# Editing a minibinder against a Spirosoma NTF2 family protein

An exposed protein loop poses a mixed chemical problem: its backbone offers hydrogen bonds, its proline and valine rings and branches offer nonpolar surface, and water competes for the polar groups around it. The site here, on a nuclear transport factor 2 (NTF2) family protein from Spirosoma, combined such a loop with neighbouring helices. All structures and binding effects below came from calculation, and none from experiment.

Target sequence: MKTNPNQGQALFQTLLDAFNQDWQTVIDLFTDDAFIEYPYAPSIGVPARLNKDNYRAHLQNILPQMPGIAFSNVRVYPLQQPYTYWAEVHGETTMPATGNLYRQDYVMFFTIAGNQFSRYREYWNPVAFLQASGQDTLTTPLLKS

Starting binder, 65 residues: GLTSKEALDIVAYIMASAPNADSAVVEIKKYAKGLSKEDRETLRQAAIDYIRDQLGEQWVDRYFN

In the starting model, the binder's Met15, Ala21, Asp53, Gln54, Leu55 and Trp59 met the target stretch from Pro42 to Arg49. Binder Tyr13 and Ala16 lay against the target helix carrying Asn54 and Ala57. A script chose the edits, and each mutant was built on and compared with the baseline, meaning the best design up to that point.

## The helical face and the loop beside it

Ala16 to Gln had a strongly negative predicted effect. The binder's alanine had rested against target Asn54, and with glutamine the model found no reliable placement for the binder. A methyl group probably fitted a gap too tight for the longer side chain.

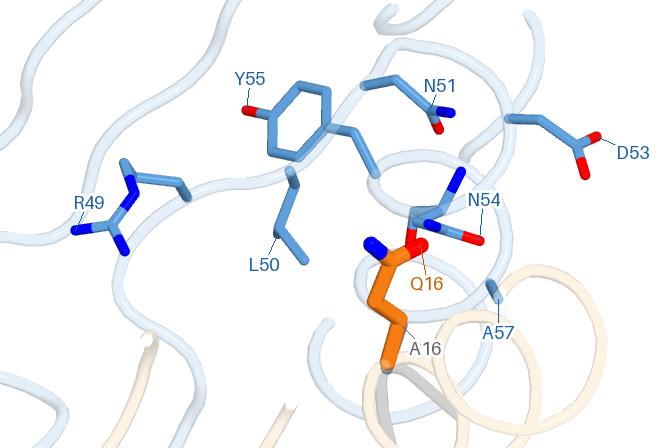
Ala16 to Gln, overlaid on the earlier pose near target Asn54 and Ala57, with the old side chain gray, the new one orange and target residues blue. Dashes in these pictures mark polar contacts in a single prediction; the description keeps to bonds found in a majority of the models.

Leu55 to Ile was predicted to be harmful. This leucine, in the binder's third helix, had covered target Pro42, Gly45 and Val46, whereas the mutant's pose was uncertain. Isoleucine is just as nonpolar but branches nearer the backbone, so shape seemed to matter.

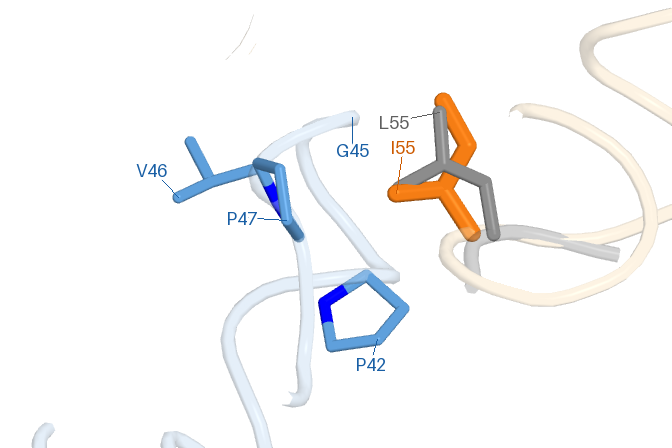
Leu55 to Ile beside target Pro42, Gly45, Val46 and Pro47.

Pro19 to Met made predicted binding stronger. From the loop after the binder's first helix, proline had only grazed target Val46 and Asn61, while methionine lay against Phe129 and Gln135. Its long, flexible, nonpolar side chain plausibly suited an aromatic ring that proline could not reach. This mutant became the baseline.

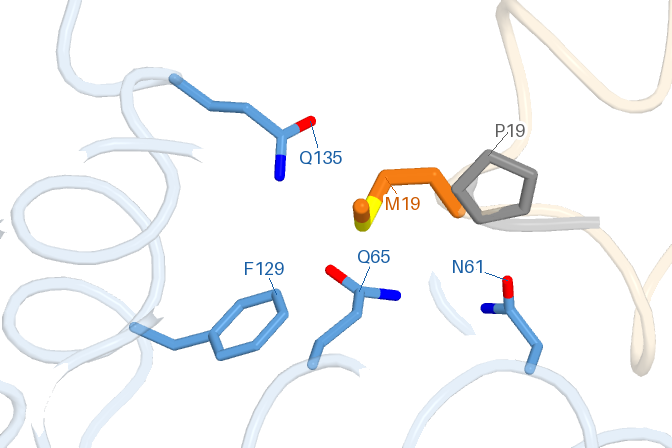
Pro19 to Met with target Asn61, Gln65, Phe129 and Gln135.

Ala12 to Gly, Ala16 to Val, Ser17 to Pro and Leu55 to Ser together left the binder far less likely to bind, by the model. Ala12 had brushed target Asn54, Ala16 had sat against it, Ser17 had met Ala57, and Leu55 had covered the loop. No dependable pose remained. Glycine and proline tend to destabilize helices, and serine offers little nonpolar surface, but the causes could not be separated.

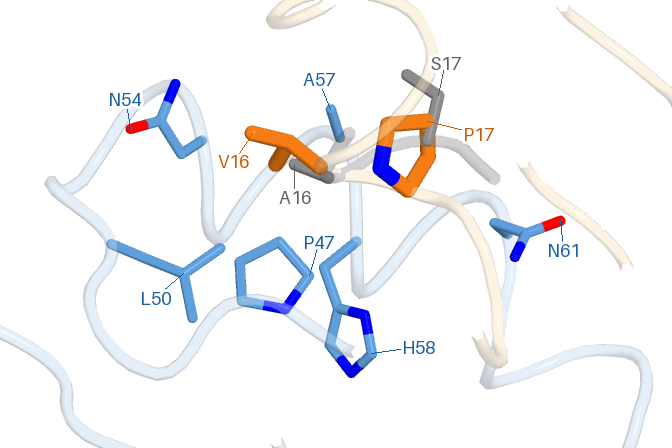
Ala16 to Val and Ser17 to Pro near target Asn54, Ala57 and His58.

## The binder's framework and the rim of the site

Gly1 to Met with Val25 to Ile had a positive predicted effect, and both edits entered the baseline. Neither the binder's first residue nor position 25, in its second helix, held a lasting contact with the target before or after. The contacts therefore did not explain the gain.

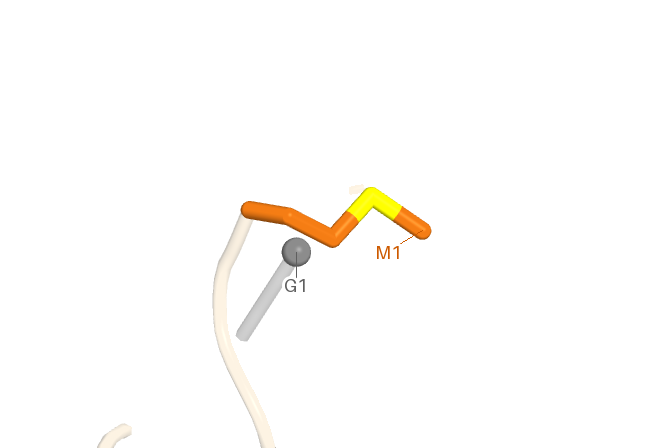
Gly1 to Met, with no target residue near enough to be drawn.

Ala12 to Phe, Ser17 to Ala, Asn20 to Ile and Gln54 to Tyr were predicted to be very harmful as a set. The alanine and serine had touched the target only lightly. Binder Asn20, however, had hydrogen-bonded to target Gln135, and Gln54 to the backbone of target Ala48 and Arg49. The mutant could not be placed with confidence, possibly because it lost those amides or added too much bulk.

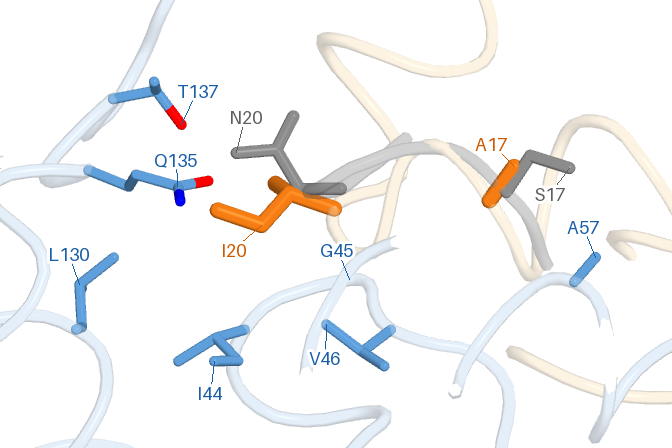
Asn20 to Ile and Ser17 to Ala among target Val46, Ala57 and Gln135.

With Asp22 to Glu and Arg62 to Tyr, predicted binding was much weaker. Neither original residue had engaged the target steadily. Glu22 now grazed target Lys144, while Tyr62, in the binder's fourth helix, lay on Pro141 and hydrogen-bonded to Lys144. Binder Trp59 also gained target Thr140, and the Ala16 backbone bonded to His58. These added contacts did not account for the decline.

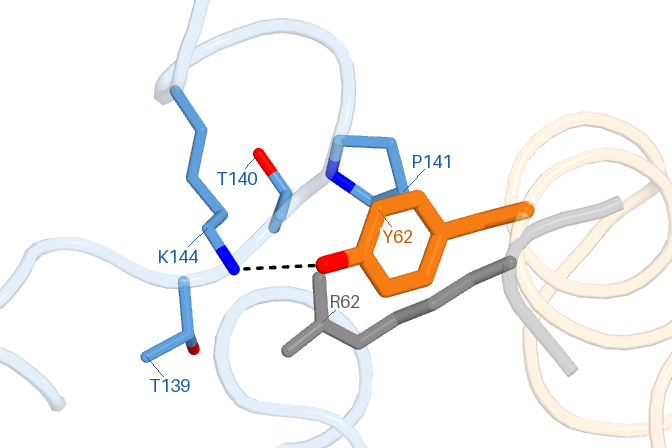
Arg62 to Tyr beside target Thr140, Pro141 and Lys144.

Met15 to Trp, Met19 to Thr, Asp22 to Thr and Gln58 to Leu had a large negative predicted effect. Trp15 stayed on target Pro47 and bonded to the Gly45 backbone, but binder Ala21 lost its own backbone bond and packing with Gly45. Thr19 merely brushed target Asn61, giving up methionine's hold on Gln65, Phe129 and Gln135. Positions 22 and 58 stayed clear of the target. New contacts from binder Ala18 to Asn61 and Tyr50 to Pro47 apparently did not compensate.

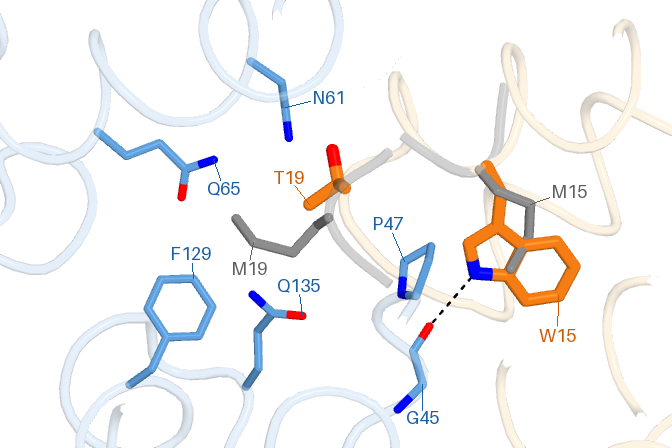
Met19 to Thr and Met15 to Trp with target Gly45, Pro47, Gln65 and Phe129.

## The binder's third and fourth helices

Tyr50 to Lys with Leu55 to Ser made the design much less likely to bind, by the model, and no trustworthy pose emerged. The tyrosine had only skimmed target Pro47 and Arg49. Losing leucine's nonpolar cover was a likely cause, although lysine might also have been repelled by Arg49.

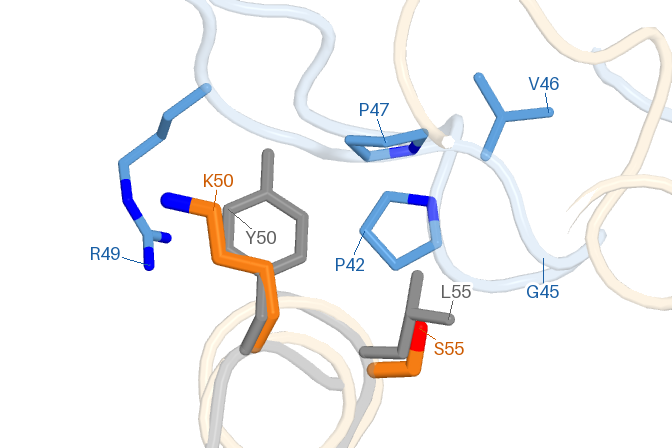
Leu55 to Ser and Tyr50 to Lys, overlaid on the earlier pose by target Pro42, Val46 and Arg49.

Leu55 to Gln alone was predicted to be very harmful. Glutamine still met target Pro42 and Gly45 but no longer Val46, and binder Met19 lost Phe129. Binder Ala16 gained a backbone bond to His58 and Tyr50 settled on Pro47, suggesting a shifted pose. Taken with isoleucine and serine, this implied that the patch needed both leucine's shape and its nonpolar character.

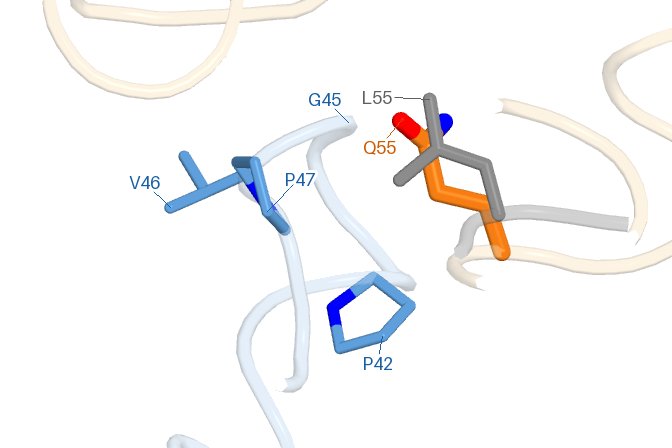
Leu55 to Gln against target Pro42, Gly45 and Val46.

Arg62 to Thr weakened predicted binding. Where arginine had made no steady contact, threonine touched target Thr139. Binder Asn20 and Asp22 also reached Leu138, and Asp22 bonded to the Thr139 backbone. As with Tyr62, new contacts near the target's C-terminus accompanied a poorer result without explaining it.

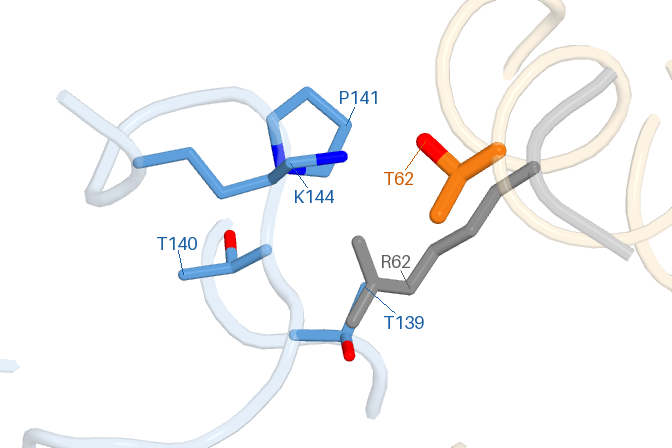
Arg62 to Thr near target Thr139, Thr140 and Pro141.

## The binder's first and second helices

Gly34 to Ser was predicted to be harmless, with no real gain. This position at the end of the binder's second helix had no stable target contact with either residue. The baseline kept glycine.

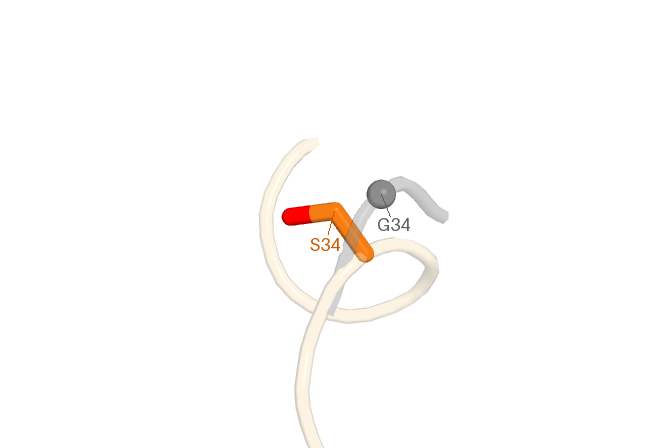
Gly34 to Ser, with no target residue close enough to show.

Tyr13 to Glu left predicted binding about the same. Tyrosine had rested on target Ala57, whereas glutamate formed a salt bridge with Arg56 but also approached the negatively charged target Asp53. The attraction may have been offset by repulsion and lost packing. The edit was not kept at this stage.

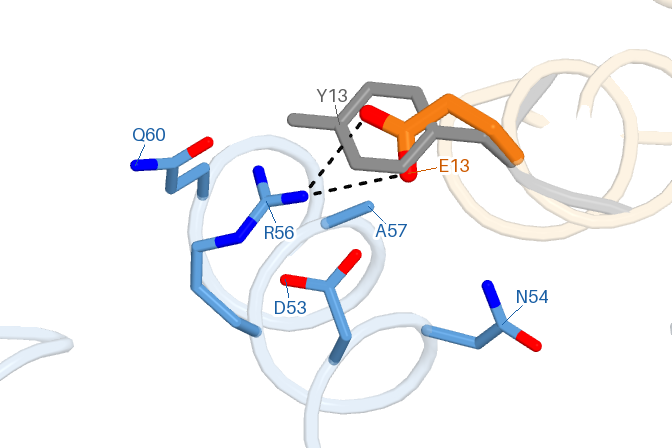
Tyr13 to Glu with target Asp53, Arg56 and Ala57.

Lys5 to Glu, Tyr13 to Glu, Ala18 to Ser and Ser23 to Ala were together predicted to be helpful, and all entered the baseline. Glu13 again paired with target Arg56 beside Asp53. Position 18 still only grazed target Asn61, and positions 5 and 23 made no steady contact. Since Glu13 alone had been neutral, the gain presumably involved the other edits, though the contacts did not show how.

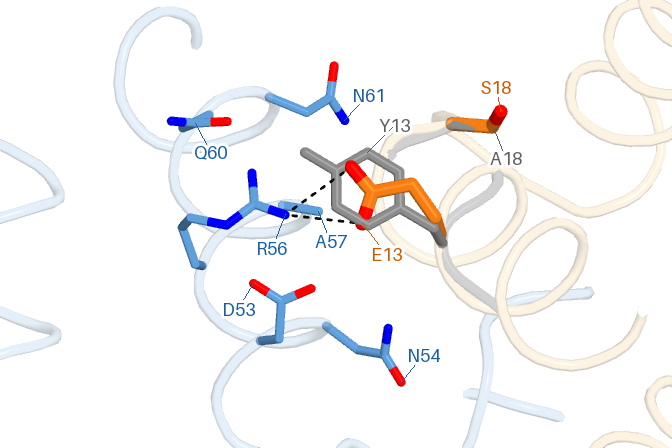
Tyr13 to Glu and Ala18 to Ser along target Asp53, Arg56 and Asn61.

Glu13 to Leu had an essentially neutral predicted effect, so glutamate stayed. Leucine gave up both the salt bridge and the nearby repulsion, and lightly touched target Asp53, Asn54, Arg56 and Ala57. The position seemed to accept aromatic, acidic and aliphatic side chains.

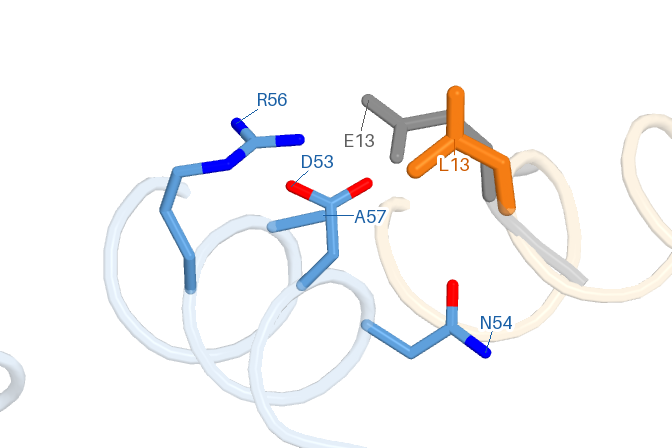
Glu13 to Leu beside target Asp53, Asn54, Arg56 and Ala57.

## Polar and close-packed positions across the interface

Ala12 to His, Ser18 to Thr, Met19 to His and Gln54 to Tyr made predicted binding far weaker. Positions 12 and 18 had been marginal contacts, but Met19 had lain on target Gln65 and Phe129, and Gln54 had bonded to the loop backbone. With the pose now unresolved, either replacement could have mattered, as could crowding at position 12.

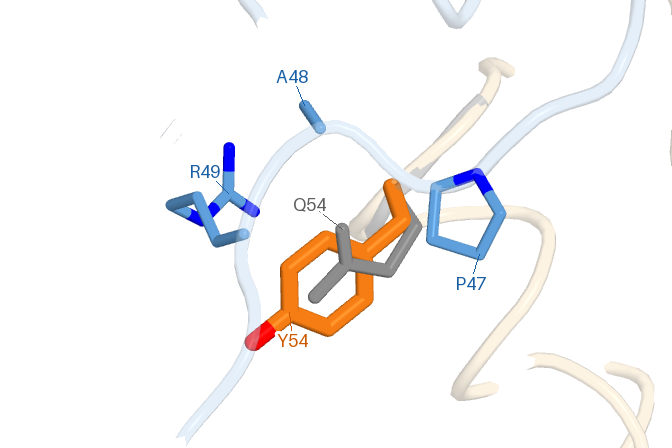
Gln54 to Tyr, overlaid on the earlier pose beside target Pro47, Ala48 and Arg49.

For Ala12 to Tyr with Asn20 to Gln, the predicted effect was strongly negative, and the model settled on no credible pose. Tyrosine put a large ring where alanine had just reached target Asn54. Glutamine kept the amide that had bonded to target Gln135 but extended it by a carbon. Either might have spoiled the fit.

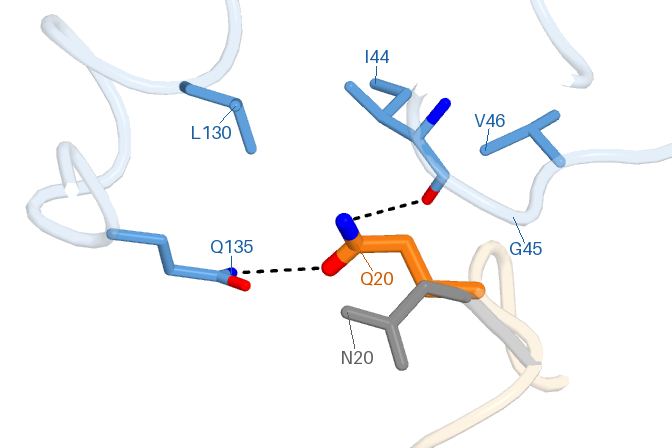
Asn20 to Gln near target Val46, Leu130 and Gln135.

Ala12 to Lys, Met15 to Leu, Ala16 to Ser and Gln54 to Asn produced a mutant far less likely to bind, by the model. The alanines had faced target Asn54, Met15 had lain on Pro47, and Gln54 had reached the Ala48 and Arg49 backbone. The new pose was unreliable. Asparagine may have been too short for those bonds, but it was not tested alone.

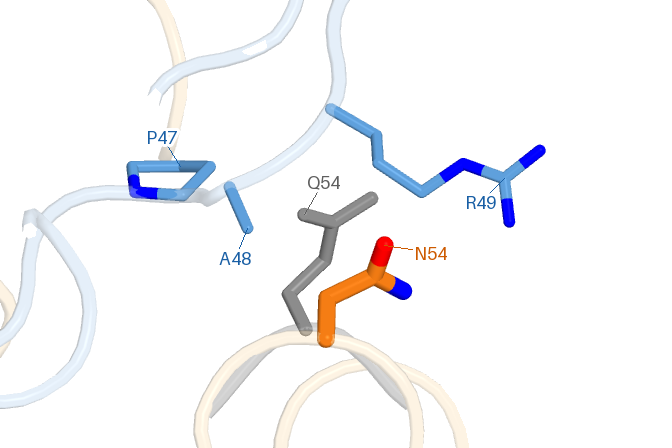
Gln54 to Asn with target Pro47, Ala48 and Arg49.

Glu13 to Asp, Ala16 to Ser, Tyr50 to Arg and Asp53 to Asn were jointly predicted to be very harmful, leaving no convincing pose. Binder Asp53 had formed a salt bridge and a backbone hydrogen bond with target Arg49. Neutralizing it while placing arginine nearby plausibly turned attraction into repulsion. Shortening the partner of target Arg56 and putting a hydroxyl against Asn54 may also have contributed.

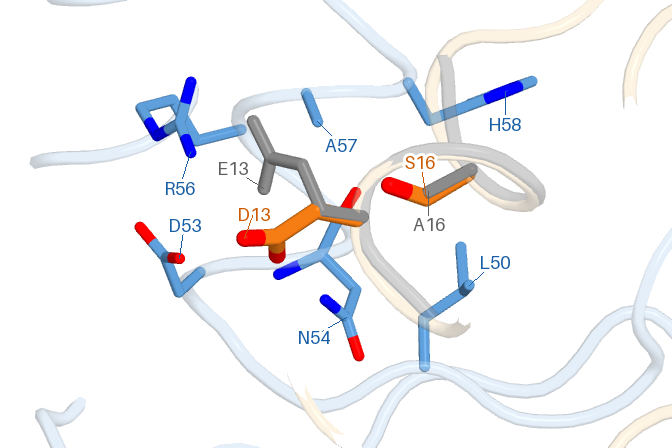
Ala16 to Ser and Glu13 to Asp, overlaid on the earlier pose near target Asp53, Asn54 and Arg56.

## The whole interface

The best design carried Met1, Glu5, Glu13, Ser18, Met19, Ala23 and Ile25. Its predicted binding was much stronger than that of the starting binder, and its interface was modelled with confidence.

Final binder: MLTSEEALDIVAEIMASSMNADAAIVEIKKYAKGLSKEDRETLRQAAIDYIRDQLGEQWVDRYFN

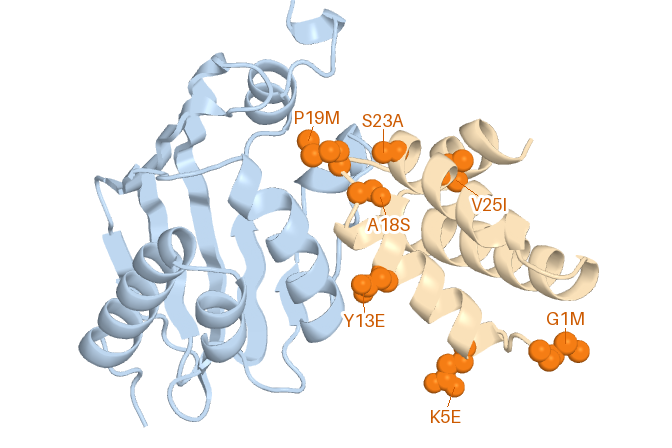
The final complex, with the target pale blue, the binder pale orange and the side chains changed from the start as orange spheres.

Single edits gave the clearest view of what the predictions favored: leucine at binder position 55 over target Pro42, Gly45 and Val46, a small alanine at 16 against target Asn54, and a long nonpolar methionine at 19 reaching Phe129. Position 13 was permissive.

The favored design also kept Gln54 bonded to the target's loop backbone, an acidic Asp53 at target Arg49, Met15 on Pro47 and Asn20 at Gln135. These residues, like Ala12, were changed only in groups, so their individual importance remained uncertain. Binder Ala21 and Trp59, which met the target around Gly45 and Pro42, were never edited.

The predictions argued against polar or beta-branched residues at 55, larger side chains at 16 and probably at 12, and replacing Arg62, even where that added contacts. They favored preserving the close fit around the target's loop while extending nonpolar contact to Phe129.